Q: The target is a DUF2141 domain-containing protein from Hoylesella marshii: MKKLILMLAMAAIGSTMAAQNAHITVKGVKNSQGKVLLMVDCKAPQNGEPAKPVMAMADAKVGDVTFDMEIPMAESWTVSVFHDENGDYKMDMDAEGRPAEGYVRKAFQPEKDGTSMVLKLYYPVF
The starting design is a 63-residue minibinder: SEEEAEEIAEMLRIIMKILKGFYEMWKYDIRSGLSEDPITEEELDRRYERTMREVEEALEAVQ

In silico complex, binder last:
């Protein structure tokens, strides 16, 4: 099955907003179970409306999982990733409300010629 | 087609689940003092509710 990398149409406004290609590498994926899920939250320019989040997913594989996607230009991008090991599309929490799956969140500054971003997945130990 | 509409609806339902998970993780980080982003829980809730409303409207439109 093809990798489902790009979900732009949360609010189908058409593609006239400025956007650029980004290459995202998620490192440290522990196993090949389930999917790696990704969301980019776009921080608005000083007076602008925030862009809608952009989302992607891929089948998990050990090591590196990469995403190539167009992301609306913004003051910054906050990239969140979690490894949904059981494939139910939900972030599992433990009994104390803590995340129980591999996860990372990191902010980046968009670059005008294209942006390469690297995040290392972190798995909680309890 | 009806088949295509149902595929879109299922994708939108999956998107809603994923959004819920990411926003819950972000709120946990804020409550735990782990977030470097100055965003408040109130602003995060507003973003979540707006985004979720838009996905719900898209889901209604294809059904």
């Amino acid at each position: 099955m093809k990798k489902l990398i790009l979900m732009l149409a949360m609010a189908a406004i058409g593609s006239t907003m400025a956007a650029q290609n980004a290459h995202i590498t998620v490192k440290g994926v522990k196993n090949s179970q389930g999917k790696v899920l990704l969301m980019v939250d776009c921080k608005a320019p000083q007076n602008g409306e925030p862009a809608k989040p952009v989302m992607a997913m891929a089948d998990a594989k050990v090591g590196d999982v990469t995403f190539d996607m167009e992301i609306p230009m913004a003051e910054s991008w906050t990239v969140s990733v979690f490894h949904d090991e059981n494939g139910d599309y939900k972030m599992d929490m433990d009994a104390e409300g803590r995340p129980a799956e591999g996860y990372v969140r990191k902010a980046f500054q968009p670059e005008k010629d294209g942006t390469s971003m690297v995040l290392k997945l972190y798995y909680p130990v309890f | 087609s009806e088949e295509e509409a149902e595929e879109i609806a299922e994708m939108l339902r999956i998107i809603m689940k994923i959004l819920k998970g990411f926003y819950e993780m972000w709120k946990y980080d804020i409550r735990s003092g782990l977030s470097e982003d100055p965003i408040t829980e109130e602003e995060l809730d507003r973003r979540y509710e707006r985004t979720m409303r838009e996905v719900e409207e898209a889901l209604e439109a294809v059904q």
Where do they meet?

A: The binder's first helix lies against target strands bearing L37, M39, M55 and F82, and reaches loop residues including Y89. Its second helix meets target D41 and K52. All structures and outcomes here are predictions, with no measured affinities behind them. Each design is compared with the template, the best so far.

Q: Binder E24 grazes target M93, and loop residue S35 grazes target R105. Predict the consequence for engagement of E to F at position 24 with S to T at position 35.

A: Probably no change, so the template stays. F24 rests on M93, while T35 has no steady partner and binder D29 stops packing on R105. Small gains and losses may cancel.

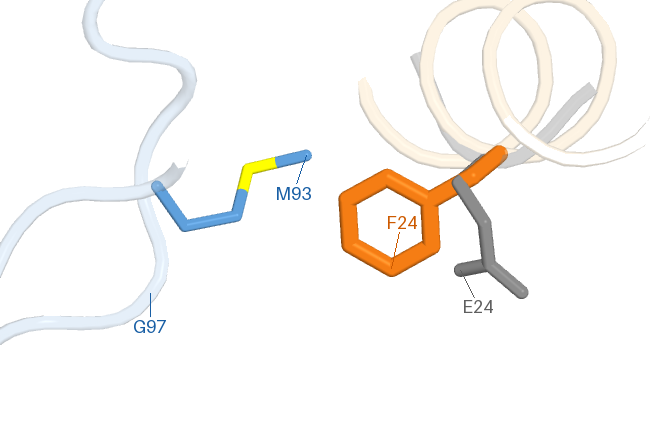
E to F at position 24 near target M93 and G97, with the old side chain gray, the new one orange and target residues blue. Here and below, any dashes link polar atoms that lie close in one sampled model; the discussion ignores those that don't recur across predictions.

Q: In the first helix, I18 touches target L37, M55 and Y89, and L19 touches M55. Does I to M at position 18, with L to A at position 19, leave binding intact?

A: Yes, and predicted binding improves, making this the template. M18 keeps L37 and M55 but leaves Y89, A19 only brushes M55, and binder I15 gains target L6. A flexible methionine beside a small alanine may fit this hydrophobic patch better, though neither can be credited alone.

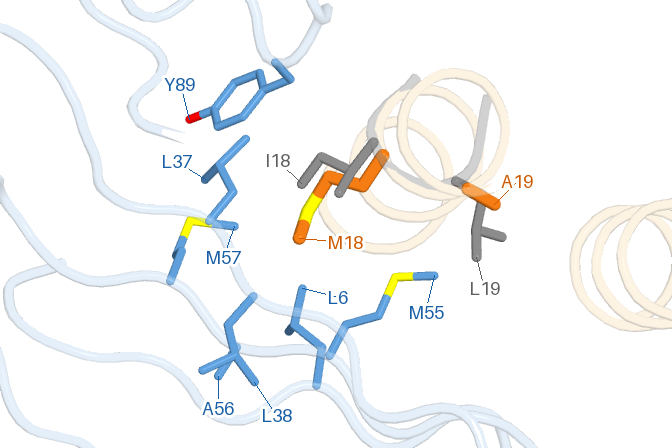
I to M at position 18 and L to A at position 19, near target L37, M55 and Y89.

Q: E54, in the second helix, forms a salt bridge with target K52. Would E to D at position 54 make a stronger or weaker binder?

A: Neither; the prediction is comparable and the template stays. The shorter aspartate keeps both the charge and the bridge.

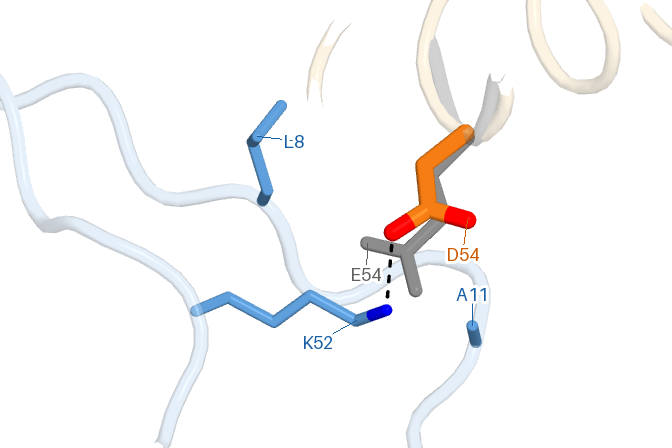
E to D at position 54, near target K52.

Q: R47, on the same helix, forms a salt bridge with target D41. Does R to L at position 47 sacrifice binding strength?

A: Yes, predicted strength falls sharply. L47 hardly reaches D41 or target P50, binder Y23 loses its hydrogen bond to D41, and binder R50 sits near the like-charged target K52. Leaving the aspartate without these partners is the likely cost.

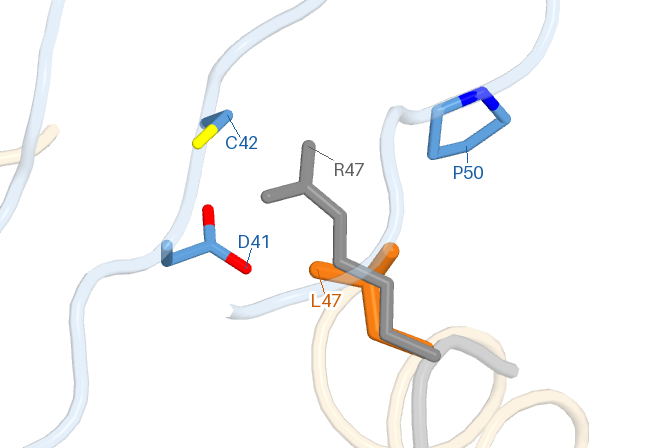
R to L at position 47, near target D41, C42 and P50.

Q: F22, in the first helix, nestles against target L37, L38, M39, S80, V81 and F82. What does F to I at position 22 do to engagement?

A: It probably weakens it. I22 retains only M39, S80 and F82. The smaller, branched side chain seems unable to cover the surface that the ring spans.

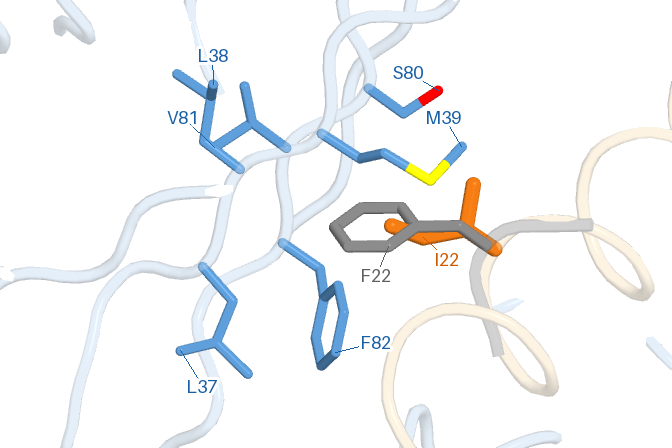
F to I at position 22, near target L37, M39 and F82.

Q: Binder I14 leans on target Y89, and I15 on target L6, L8 and M55. Does binding survive I to A at position 14 with I to F at position 15?

A: It is predicted to suffer. A14 still touches Y89, while F15 trades L8 for target A56 and M57. Less cover for the tyrosine or an awkward new ring could be responsible.

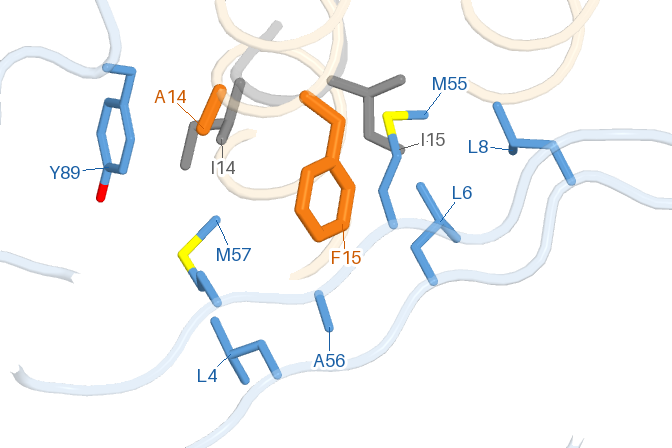
I to A at position 14 and I to F at position 15, near target L6, M55 and Y89.

Q: Take I14 alone, again resting on target Y89. Is I to Q at position 14 stronger or weaker?

A: Weaker, as modelled. Q14 touches Y89 and adds a hydrogen bond to it. The tyrosine may prefer a sizeable hydrophobic neighbour, which would also fit the alanine design.

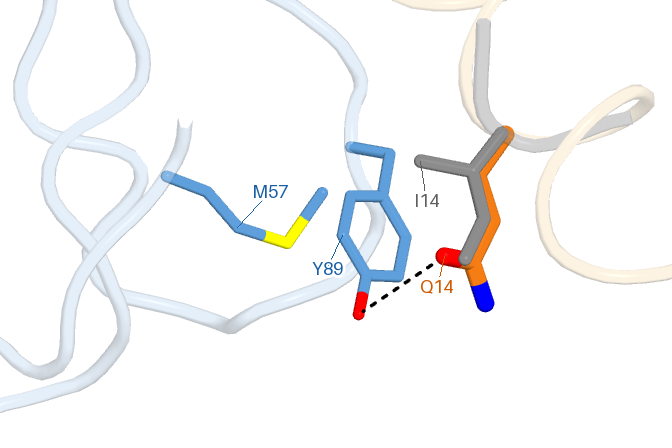
I to Q at position 14, near target M57 and Y89.

Q: W26, in the first helix, lies against target D41, T78 and R105. Does W to A at position 26 cost binding strength?

A: No, predicted strength improves, and this becomes the template. A26 touches only R105, but binder M18 gains target M57, M25 gains target F82, and D29 packs on R105 again. Removing a bulky ring from this polar patch may let the helix settle.

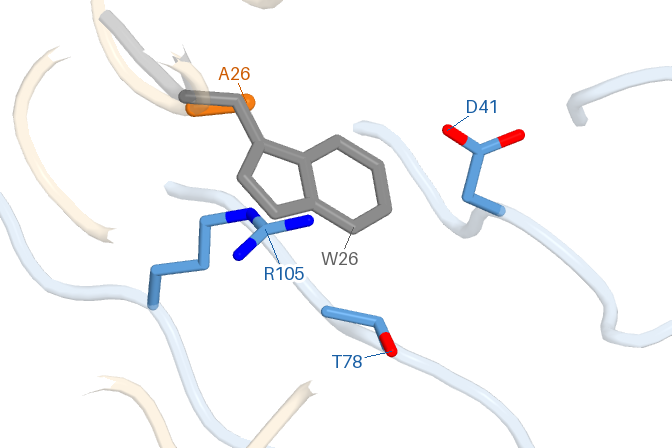
W to A at position 26, near target D41, T78 and R105.

Q: E43, in the second helix, skims target P50. Predict the effect of E to Y at position 43.

A: Probably weaker engagement. Y43 packs on P50, but hydrogen bonds from the binder's loop disappear: S35 to target R105, and E36 to the backbone of target A107. The new contact may come at the loop's expense.

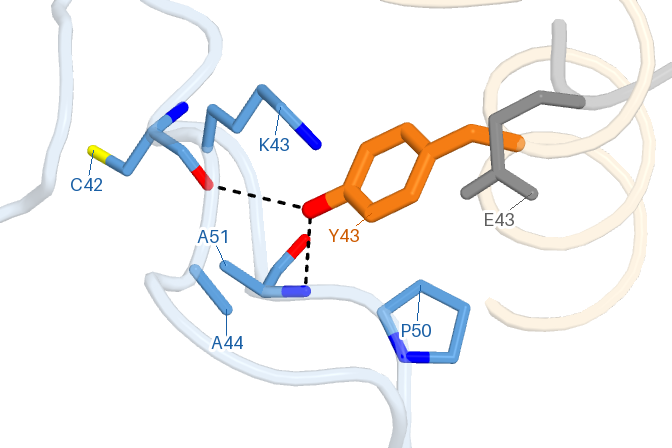
E to Y at position 43, near target K43 and P50.

Q: F22 covers the target strands around M39 and F82, and E54 pairs with target K52. Does F to I at position 22, with E to M at position 54, leave binding intact?

A: No, predicted binding is impaired. I22 holds only M39 and F82, and M54 touches K52 without a salt bridge. The isoleucine was unfavourable alone, so it is the likelier cause.

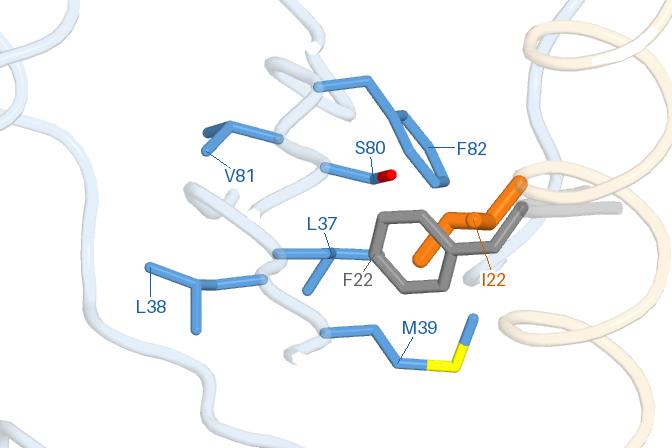
F to I at position 22, near target L37, M39 and F82.

Q: Binder E24 and E43 lightly touch target M93 and P50, respectively. Would you call E to F at position 24, with E to N at position 43, stronger or weaker?

A: Weaker, by prediction. F24 only brushes M93, and N43 has no stable target contact. Both designs replacing E43 do worse, hinting that its charge matters, but the contacts leave this unexplained.

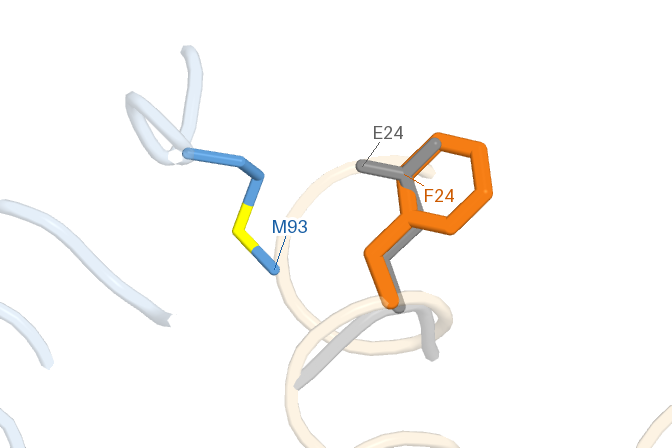
E to F at position 24, near target M93.

Q: T51, in the second helix, just reaches target L8 and P53. Does T to W at position 51 sacrifice strength?

A: No, predicted strength is preserved, and the template stays. W51 packs on target M39, P53 and M55, but binder R50 loses a hydrogen bond to the backbone of target P50, and E54 no longer packs on target K52. These changes may offset each other.

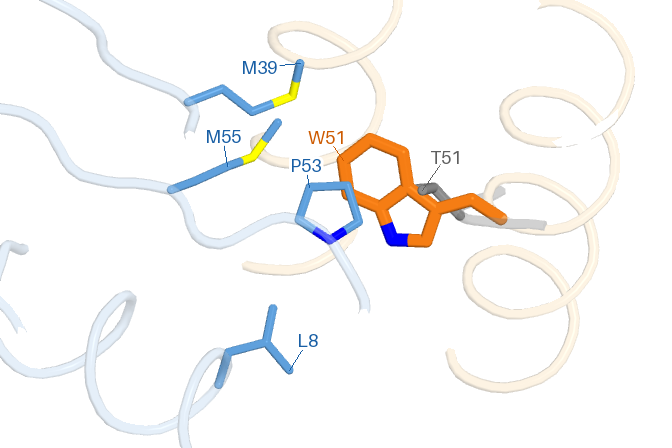
T to W at position 51, near target M39, P53 and M55.

Q: R47 pairs with target D41 and hydrogen bonds to the backbone of target C42. What follows from R to Y at position 47?

A: Probably weaker engagement. Y47 hydrogen bonds to D41 and touches target P50 and P53, but cannot form a salt bridge. Together with the leucine design, this suggests a need for positive charge.

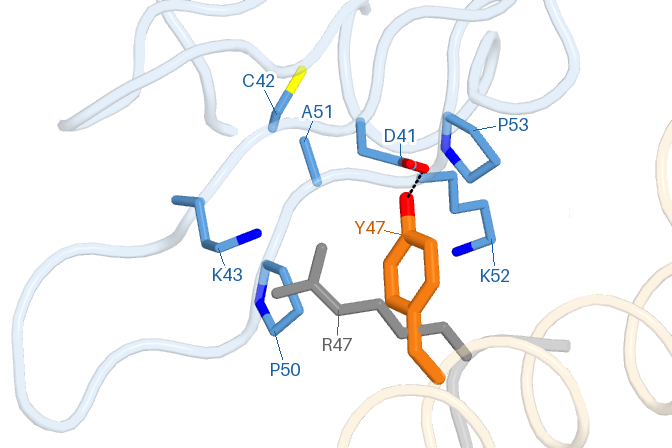
R to Y at position 47, near target D41, C42 and P53.

Q: E54 still bridges to target K52. Does E to A at position 54 leave binding intact?

A: Yes, it is essentially untouched in the prediction, and the template stays. A54 loses K52 and merely grazes target L8. That bridge seems dispensable, perhaps because water competes for both charges.

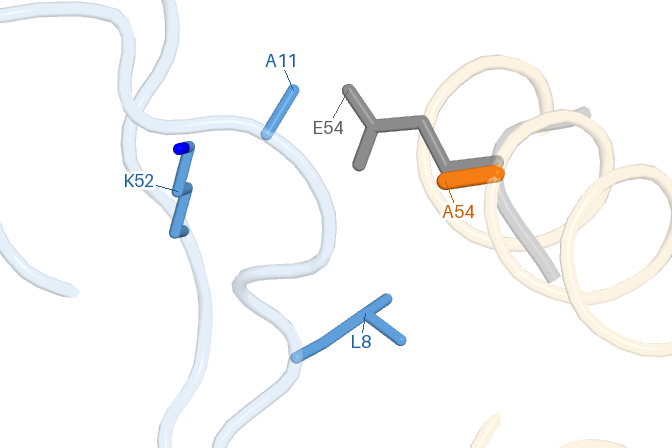
E to A at position 54, near target L8 and K52.

Q: In the first helix, E10 has no steady target contact, while M25 touches target F82, M91 and Y103. Is E to R at position 10, with M to L at position 25, stronger or weaker?

A: Stronger, as computed, so this becomes the template. R10 also lacks a steady partner, and L25 keeps only Y103. The contacts don't explain the gain, and neither replacement is tested alone.

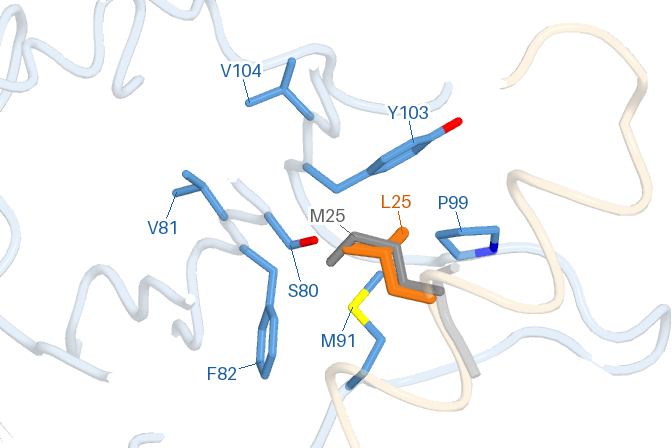
M to L at position 25, near target F82, M91 and Y103.

Q: F22 sits on the target strands, and binder V55, in the second helix, touches target L8. Does F to N at position 22, with V to W at position 55, sacrifice strength?

A: Yes, the predicted loss is large. N22 keeps target M39 and hydrogen bonds to target D41, S80 and R105, while W55 contacts target M55 instead of L8. Polar bonds probably cannot replace the ring's hydrophobic packing, though the tryptophan may share the blame.

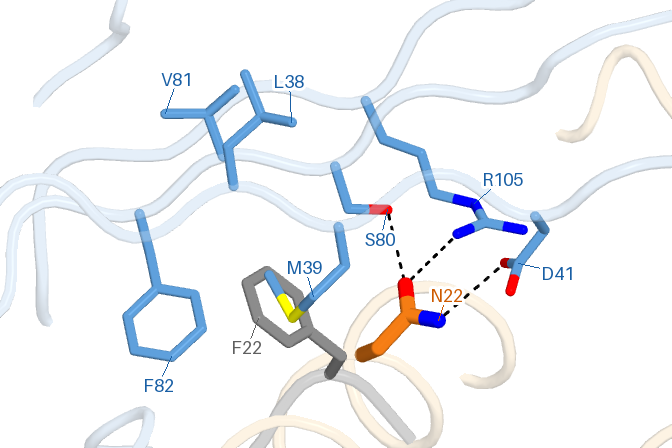
F to N at position 22, near target D41, S80 and R105.

Q: Binder E24 grazes target M93. Predict the consequence of E to L at position 24.

A: Probably no change, so the template stays. L24 only skims target M91 and M93, suggesting that this position is peripheral.

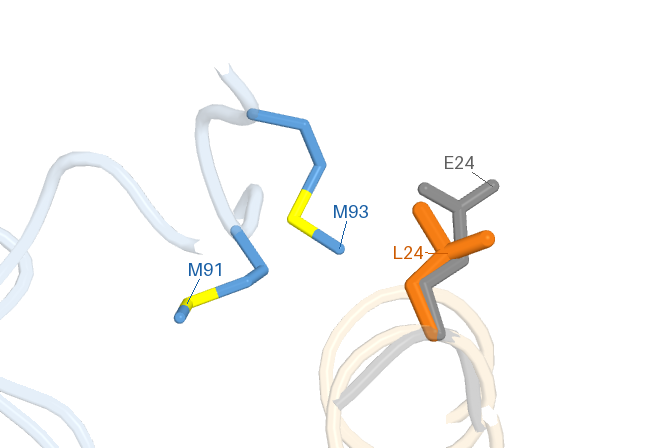
E to L at position 24, near target M91 and M93.

Q: Which design is best overall?

A: The one carrying R10, M18, A19, L25 and A26. Its modelled interface is confident, and it is predicted to bind far better than the start. Its sequence is: SEEEAEEIARMLRIIMKMAKGFYELAKYDIRSGLSEDPITEEELDRRYERTMREVEEALEAVQ

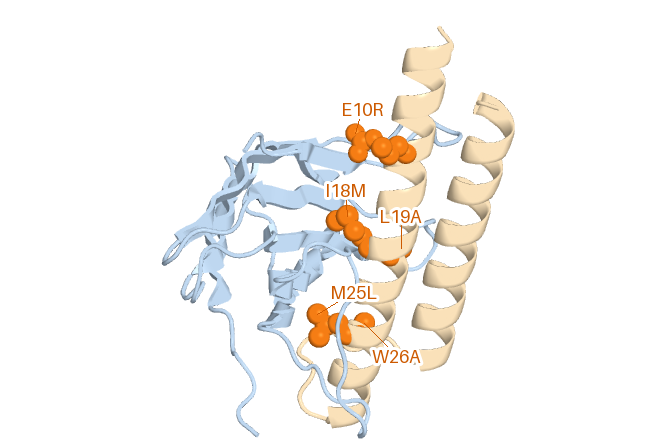
The final complex, with the target pale blue, the binder pale orange and side chains differing from the start as orange spheres.

Q: What does this target want from a binder?

A: The predictions favor a hydrophobic face on the first helix: F22 over target L37, M39 and F82, flanked by I15 and M18 around target M55, with I14 against target Y89. They favor a small residue at position 26, while binder D29, S35 and D37 give target R105 polar partners. M18 with A19, and R10 with L25, are supported only as pairs.

On the second helix they favor arginine at position 47, beside target D41 and C42, although the final model shows its C42 hydrogen bond without the salt bridge. Positions 24, 51 and 54 appear tolerant. The predictions argue against shrinking F22, making position 14 polar, or removing the charge at position 47 and perhaps 43, even when the replacement adds contacts.